# PqqD and a nanobody: notes on an interface

The target was PqqD, coenzyme PQQ synthesis protein D, from Thermoactinomycetaceae.

Target: MKLALPDHVQISEVDGKYVLLDCRGNFFYTVSQSGAEFIEQVRQHGDMRRAIEKISMDHLVLFERVQDEMTSFADHLIQKGLLIKT

Starting nanobody, numbered sequentially along the chain: QVQLQESGGGLVQPGGSLRLSCSASGSISSFRYAGWYRQALGKQRELVANIGRDGSAVYIDSVKGRFTISRDNAKNMVYLQMNSLKPEDTAVYFCNAAAGLFRTANDEGDYWGQGTQVTVSS

A model of the two together, with the target as the first chain:
Amino acid sequence: MKLALPDHVQISEVDGKYVLLDCRGNFFYTVSQSGAEFIEQVRQHGDMRRAIEKISMDHLVLFERVQDEMTSFADHLIQKGLLIKT
Amino acid sequence: QVQLQESGGGLVQPGGSLRLSCSASGSISSFRYAGWYRQALGKQRELVANIGRDGSAVYIDSVKGRFTISRDNAKNMVYLQMNSLKPEDTAVYFCNAAAGLFRTANDEGDYWGQGTQVTVSS
């Protein structure tokens, strides 16, 4: 599965917190550090499996557990218009 | 809110053992992950071991076979049994509890203890 960030969505770090900015309406959403890592993987290559593998290794969590949580997180962002399935 | 407090650190000779305990002031049964990090002097904090709610544990290669993480959700405790200790294991060890990996709300993040010093020296 491939994912992409819409052109109107940016991610940045503000005062040690990670925020996803929706530039269409000047809304921002706080994300966890792992959420920011996932978004960065999407920005770099958009490959969901590669993102799961990296986060699984970095956080010492079984691939299947990361897959479950990441799929749910990605679906949530897609529903909000913050992520595109390609 | 949950507060975490580590104990069980100390000075030990190479090859020795220590058992670290992490006590939570509230329920950790809803927290999907609990883990132990360590930070050696002049280095970045590194994740050493992580354990899921179901007891599934994963370790970095350098501690596999020597360290064992466990959690007792009923007692709100997380443990790290450290055997065959080496000088390179010297660090401050921190307990961590996390509700999950991914969040989009501006609510609780991870919870951390203040750390306990482990020194392995001959």

Everything here is computed: the structures are models, and each verdict comes from a structure prediction model's interface score, not from a laboratory assay.

## CDR2: position 54

The first mutant carried the swap D54V in the binder's CDR2, with the starting design as the running best. In terms of binding the target, D54V presumably made the binder far inferior to it. The swap replaced an acid with a greasy side chain. D54 had shown no steady contact with the target, and the model of the mutant settled on no reliable placement, so the contacts do not explain the size of the loss. The starting design stayed the running best.

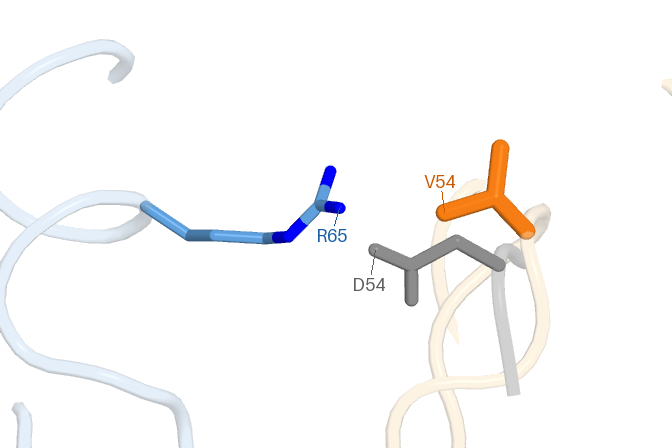
D54V in the binder, with target residue R65 drawn; old side chain gray, new one orange, target residues blue. Only one of the repeated predictions is pictured each time, with dashes for its possible hydrogen bonds; the text counts only contacts that most of the models share.

## CDR3: positions 101 to 106, with R32 of CDR1

Next came L101F, in the binder's CDR3. Affinity for the target was predicted to have worsened. In the running best, the backbone of L101 hydrogen-bonded to the target's S32 and E69, while its side chain rested against H59, V61, V66 and E69. The mutant gave no dependable pose to compare. The larger, flat ring of phenylalanine may not have fitted where leucine had. The swap was dropped.

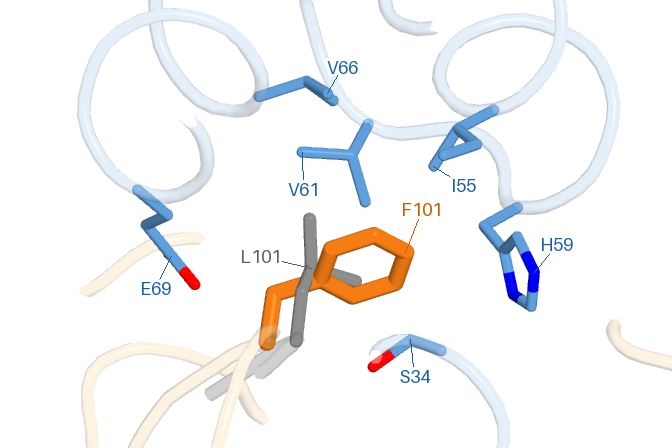
L101F in the binder, with target residues S34, I55, H59, V61, V66 and E69.

The next swap was T104I, also in CDR3. As a result, affinity was predicted to increase. T104 had touched only F73 of the target; I104 reached Y29 and V31 as well as F73. The likely reason is that a larger, fully hydrophobic side chain suited this mostly greasy patch better than threonine did. T104I was carried forward, giving a new running best.

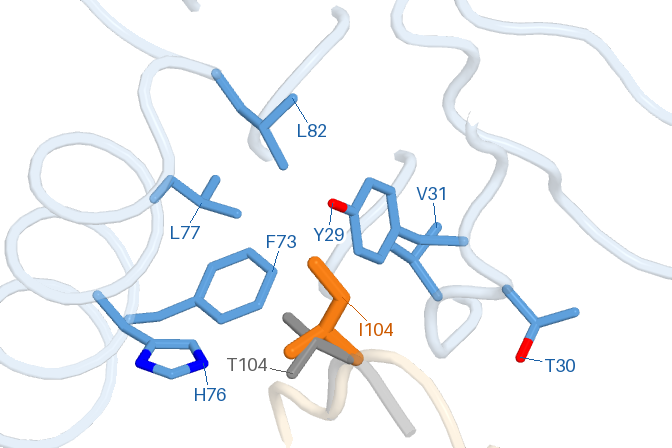
T104I in the binder, with target residues Y29, T30, V31, F73, H76, L77 and L82.

F102S changed the CDR3 residue with the widest contacts. In terms of binding the target, it presumably left the binder far inferior to the running best. F102 had sat among S34, G35, F38, I55, V66, E69, M70 and F73 of the target, and the mutant had no trustworthy pose. Serine is small and polar, so it probably could not replace the hydrophobic contact of an aromatic ring. F102 was kept.

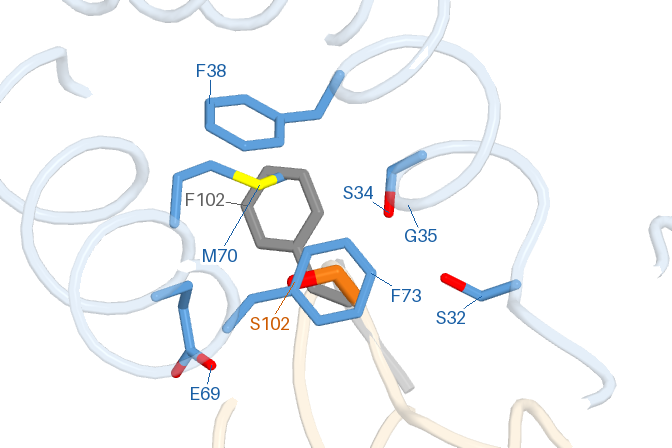
F102S in the binder, with target residues S32, S34, G35, F38, E69, M70 and F73.

Another mutant paired L101N with I104F. Affinity for the target was predicted to be far worse. Before the swaps, L101 had lain against H59, V61, V66 and E69, and I104 against Y29, V31 and F73; afterwards, neither position could be placed with confidence. Polar asparagine looks a poor substitute for leucine on that surface, but the two swaps came together, so the loss cannot be divided between them. Neither was kept.

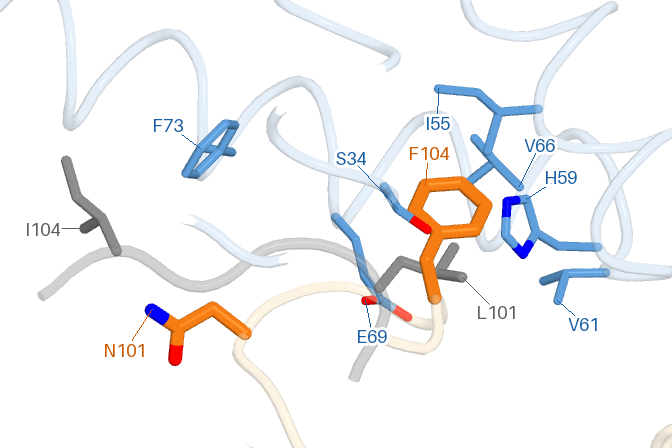
L101N and I104F, laid onto the earlier design's pose, with target residues S34, I55, H59, V61, V66, E69 and F73.

F102Y and I104V were then made together. As a result, affinity was predicted to fall sharply. Both swaps were conservative: tyrosine added a hydroxyl to the ring at 102, and valine trimmed a little bulk at 104. The model lost its confident pose all the same. A polar group among F102's largely hydrophobic neighbors, or the lost bulk at 104, could have contributed, and this mutant could not separate them. The running best was unchanged.

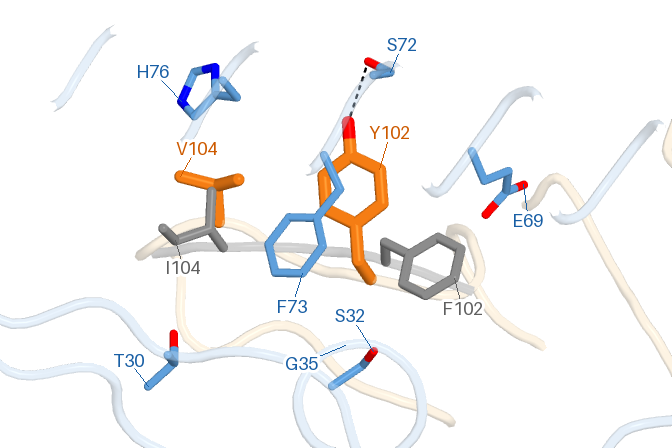
F102Y and I104V in the binder, with target residues T30, S32, G35, E69, S72, F73 and H76.

R32K, in CDR1, was combined with N106R, in CDR3. In terms of binding the target, the pair presumably made the binder far inferior to the running best. R32 had formed a salt bridge with the target's E69, while N106 had only grazed T30. Lysine kept the positive charge at 32, and arginine added one at 106. With no reliable pose and two swaps at once, the contacts did not show which mattered. Both were discarded.

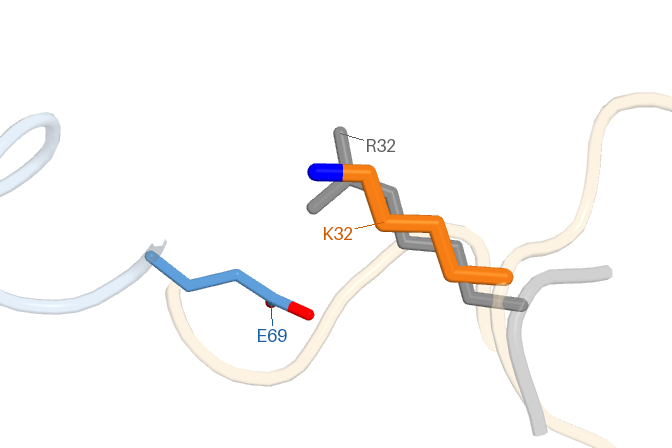
R32K in the binder, with target residue E69.

The next pair was A98K and R103T, both in CDR3. Affinity for the target was predicted to have improved. Position 98 had no steady target contact before or after. At 103, the backbone hydrogen bonds with the target's S32 survived, though the arginine side chain's packing against S32 was gone. Nothing in these contacts accounts for the gain, and it belongs to the pair, not to either swap alone. Both were carried into the new running best.

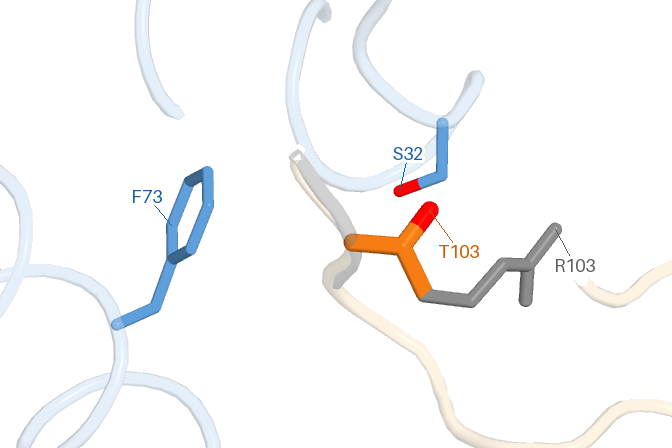
R103T in the binder, with target residues S32 and F73.

## CDR2 and its neighbors: positions 56, 33 and 50

S56A shortened a CDR2 side chain. As a result, predicted affinity held about level. S56 had only brushed the target's L62, and A56 did the same. Removing a hydroxyl that made no recorded hydrogen bond to the target would be expected to change little. The running best kept its serine.

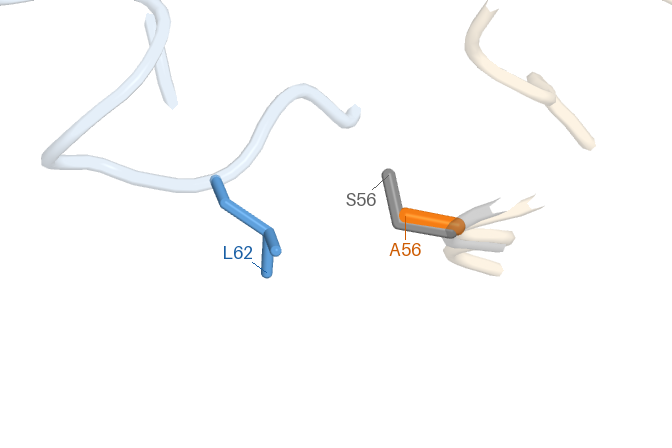
S56A in the binder, with target residue L62.

S56I tried a much larger side chain at the same position. In terms of binding the target, it presumably made the binder about on par with the running best. Isoleucine did lie firmly against L62, where serine had only skimmed it. The extra hydrophobic contact brought no clear predicted benefit, perhaps because it involved just one target residue. S56 stayed.

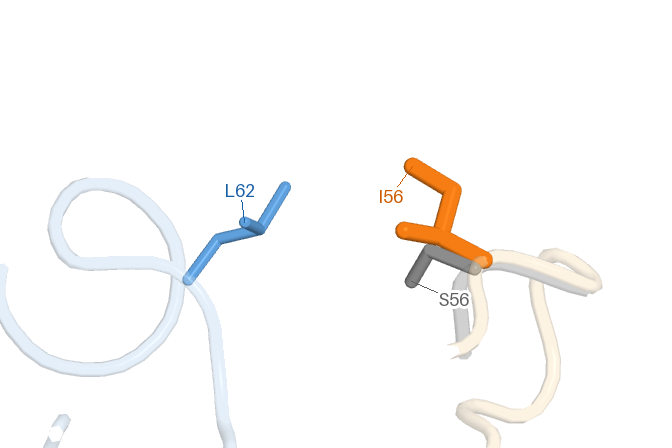
S56I in the binder, with target residue L62.

Y33L, in CDR1, was paired with S56P, in CDR2. Affinity for the target was predicted to be far worse. Y33 had rested on the target's V61 and E69 and hydrogen-bonded to E69; leucine's side chain cannot make such a bond. Proline, for its part, could have stiffened the CDR2 backbone. Without a confident pose, the shares of the two swaps stayed unknown, and neither was kept.

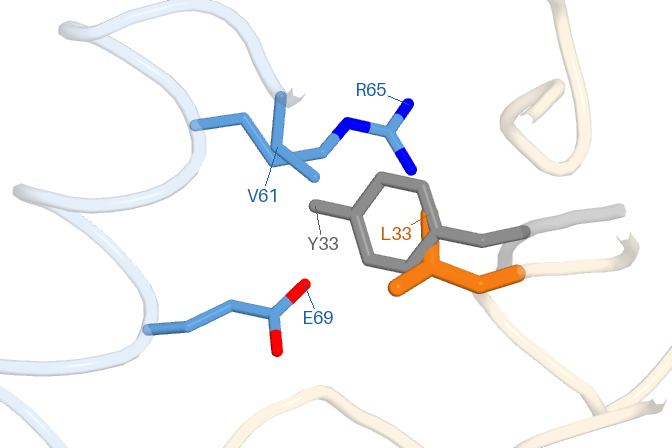
Y33L in the binder, with target residues V61, R65 and E69.

N50I replaced a polar CDR2 residue with a greasy one. As a result, affinity was predicted to drop steeply. The side chain of N50 had hydrogen-bonded to the backbone of the target's L60 and packed against that residue too. Isoleucine could offer hydrophobic contact but no side-chain hydrogen bond, which is the probable reason for the loss, although the mutant's own pose was too uncertain to confirm it. N50 was retained.

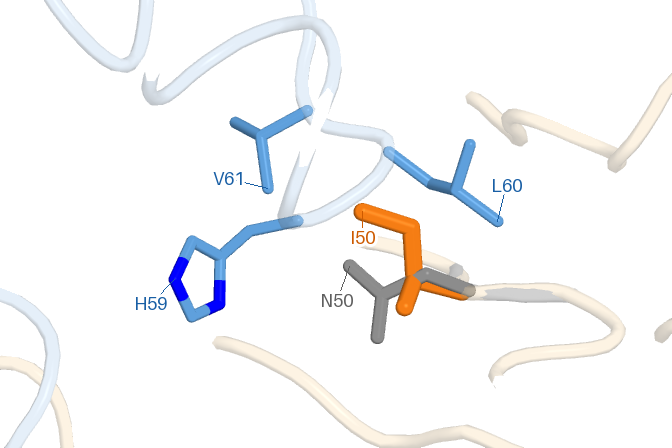
N50I, laid onto the earlier design's pose, with target residues H59, L60 and V61.

## Back to CDR3: positions 105, 102 and 103

A105G removed a methyl group in CDR3. In terms of binding the target, it presumably made the binder superior to the running best. The backbone hydrogen bonding between position 105 and the target's T30 was present before and after, so the listed contacts do not explain the gain. Glycine's greater flexibility may have let the loop settle more easily. A105G was carried forward as part of a new running best.

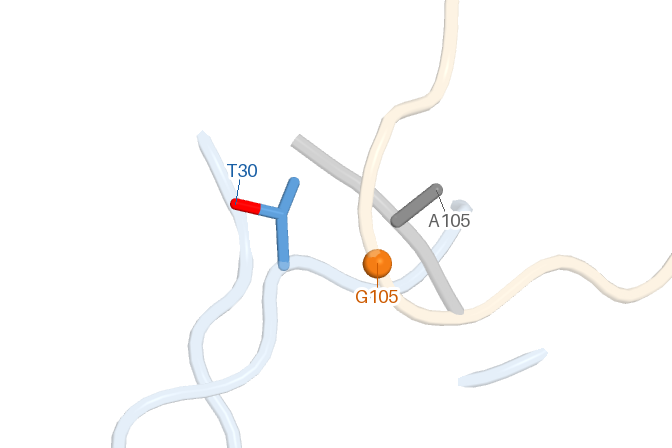
A105G in the binder, with target residue T30.

F102R and T103V came as a pair. Affinity for the target was predicted to be far worse. F102 had filled the largely hydrophobic site around F38, I55, M70 and F73, and T103 had hydrogen-bonded to S32 through its backbone. Neither new residue could be placed reliably. A charged arginine was probably unwelcome in that site, in keeping with the earlier loss from F102S alone, but the part played by T103V is unknown. Both swaps were rejected.

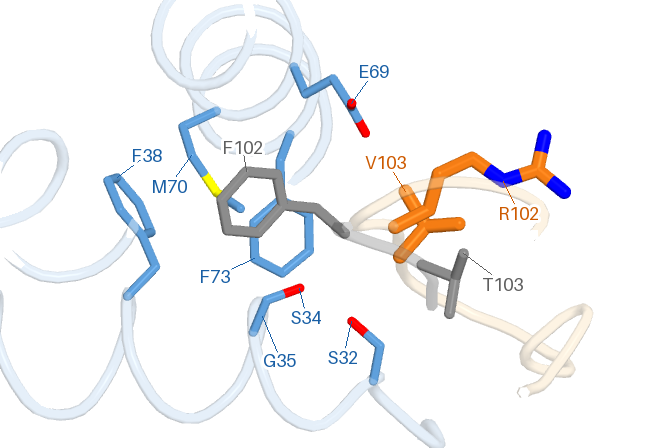
F102R and T103V in the binder, with target residues S32, S34, G35, F38, E69, M70 and F73.

## The edges: positions 32 and 58

R32N returned to CDR1, this time with a single swap. As a result, predicted affinity held roughly steady. Arginine's salt bridge with the target's E69 disappeared, and asparagine barely reached that residue. The bridge therefore seems to have added little on balance, perhaps because it lay at the rim of the interface. This also makes it less likely that R32K alone caused the earlier large loss, though that was never tested. R32 remained in the running best.

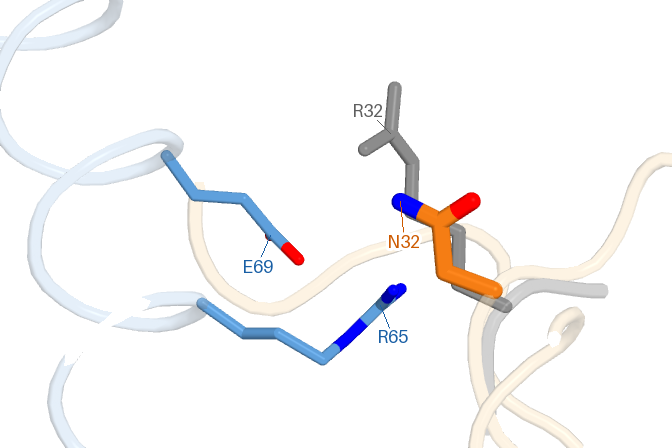
R32N in the binder, with target residues R65 and E69.

V58M lengthened a hydrophobic side chain in CDR2. In terms of binding the target, it presumably left the binder about on par with the running best. V58 had packed against L60 and L62; methionine kept both and added V61. One more contact brought no clear predicted gain, possibly because the longer, more flexible side chain gave up some freedom to make it. V58 was kept.

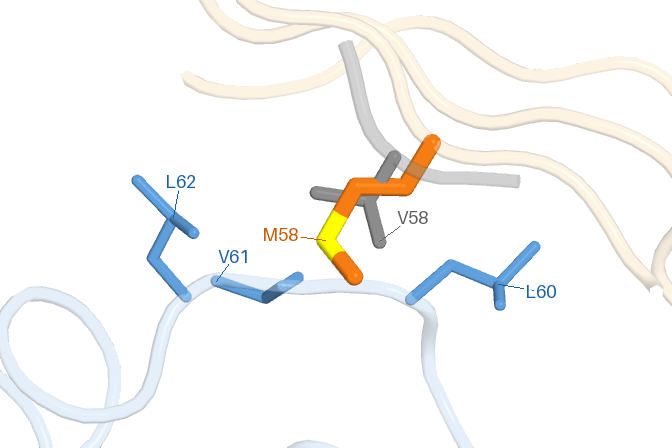
V58M in the binder, with target residues L60, V61 and L62.

## The overall best

The best design was the running best set by A105G. It differed from the start by A98K, R103T, T104I and A105G, and was predicted to bind far better than the starting design.

Final nanobody: QVQLQESGGGLVQPGGSLRLSCSASGSISSFRYAGWYRQALGKQRELVANIGRDGSAVYIDSVKGRFTISRDNAKNMVYLQMNSLKPEDTAVYFCNAKAGLFTIGNDEGDYWGQGTQVTVSS

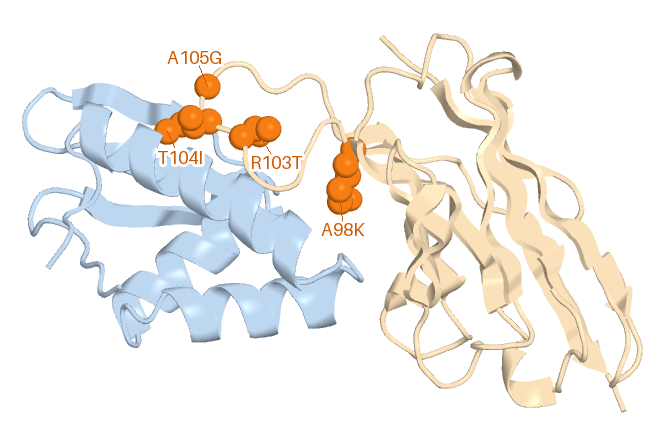
The whole final complex, target pale blue and binder pale orange, with the side chains that differ from the start as orange spheres.

## What this target wants from a binder

The predictions favor a CDR3 that presents hydrophobic side chains to the target. Position 102 needs phenylalanine, set among F38, I55, M70 and F73: serine alone cost a great deal, and the mutants carrying tyrosine or arginine also failed, though each had a second swap. Position 101 favors leucine; phenylalanine was worse, and asparagine appeared only in a failed pair. At 104, isoleucine beat threonine against Y29, V31 and F73, while phenylalanine and valine were never tested alone.

Polar contacts matter too. N50 is best left able to hydrogen-bond to the backbone of L60. Y33, which contacts V61 and E69, is prudent to keep, although its only replacement came with a proline at 56. D54 should stay acidic: its loss was costly, and in the final model it forms a salt bridge with R65, though the starting model showed no steady contact there. Along 103 and 105, the backbone hydrogen bonds to S32 and T30 persisted through the favorable swaps, and glycine is favored at 105.

Positions 32, 56 and 58 look more forgiving, since single swaps there changed little. The main things to avoid are polar or charged side chains at 102, extra ring bulk at 101, and a greasy replacement at 50 or 54. An added contact is no guarantee of a better design: S56I and V58M each gained one without a clear predicted benefit.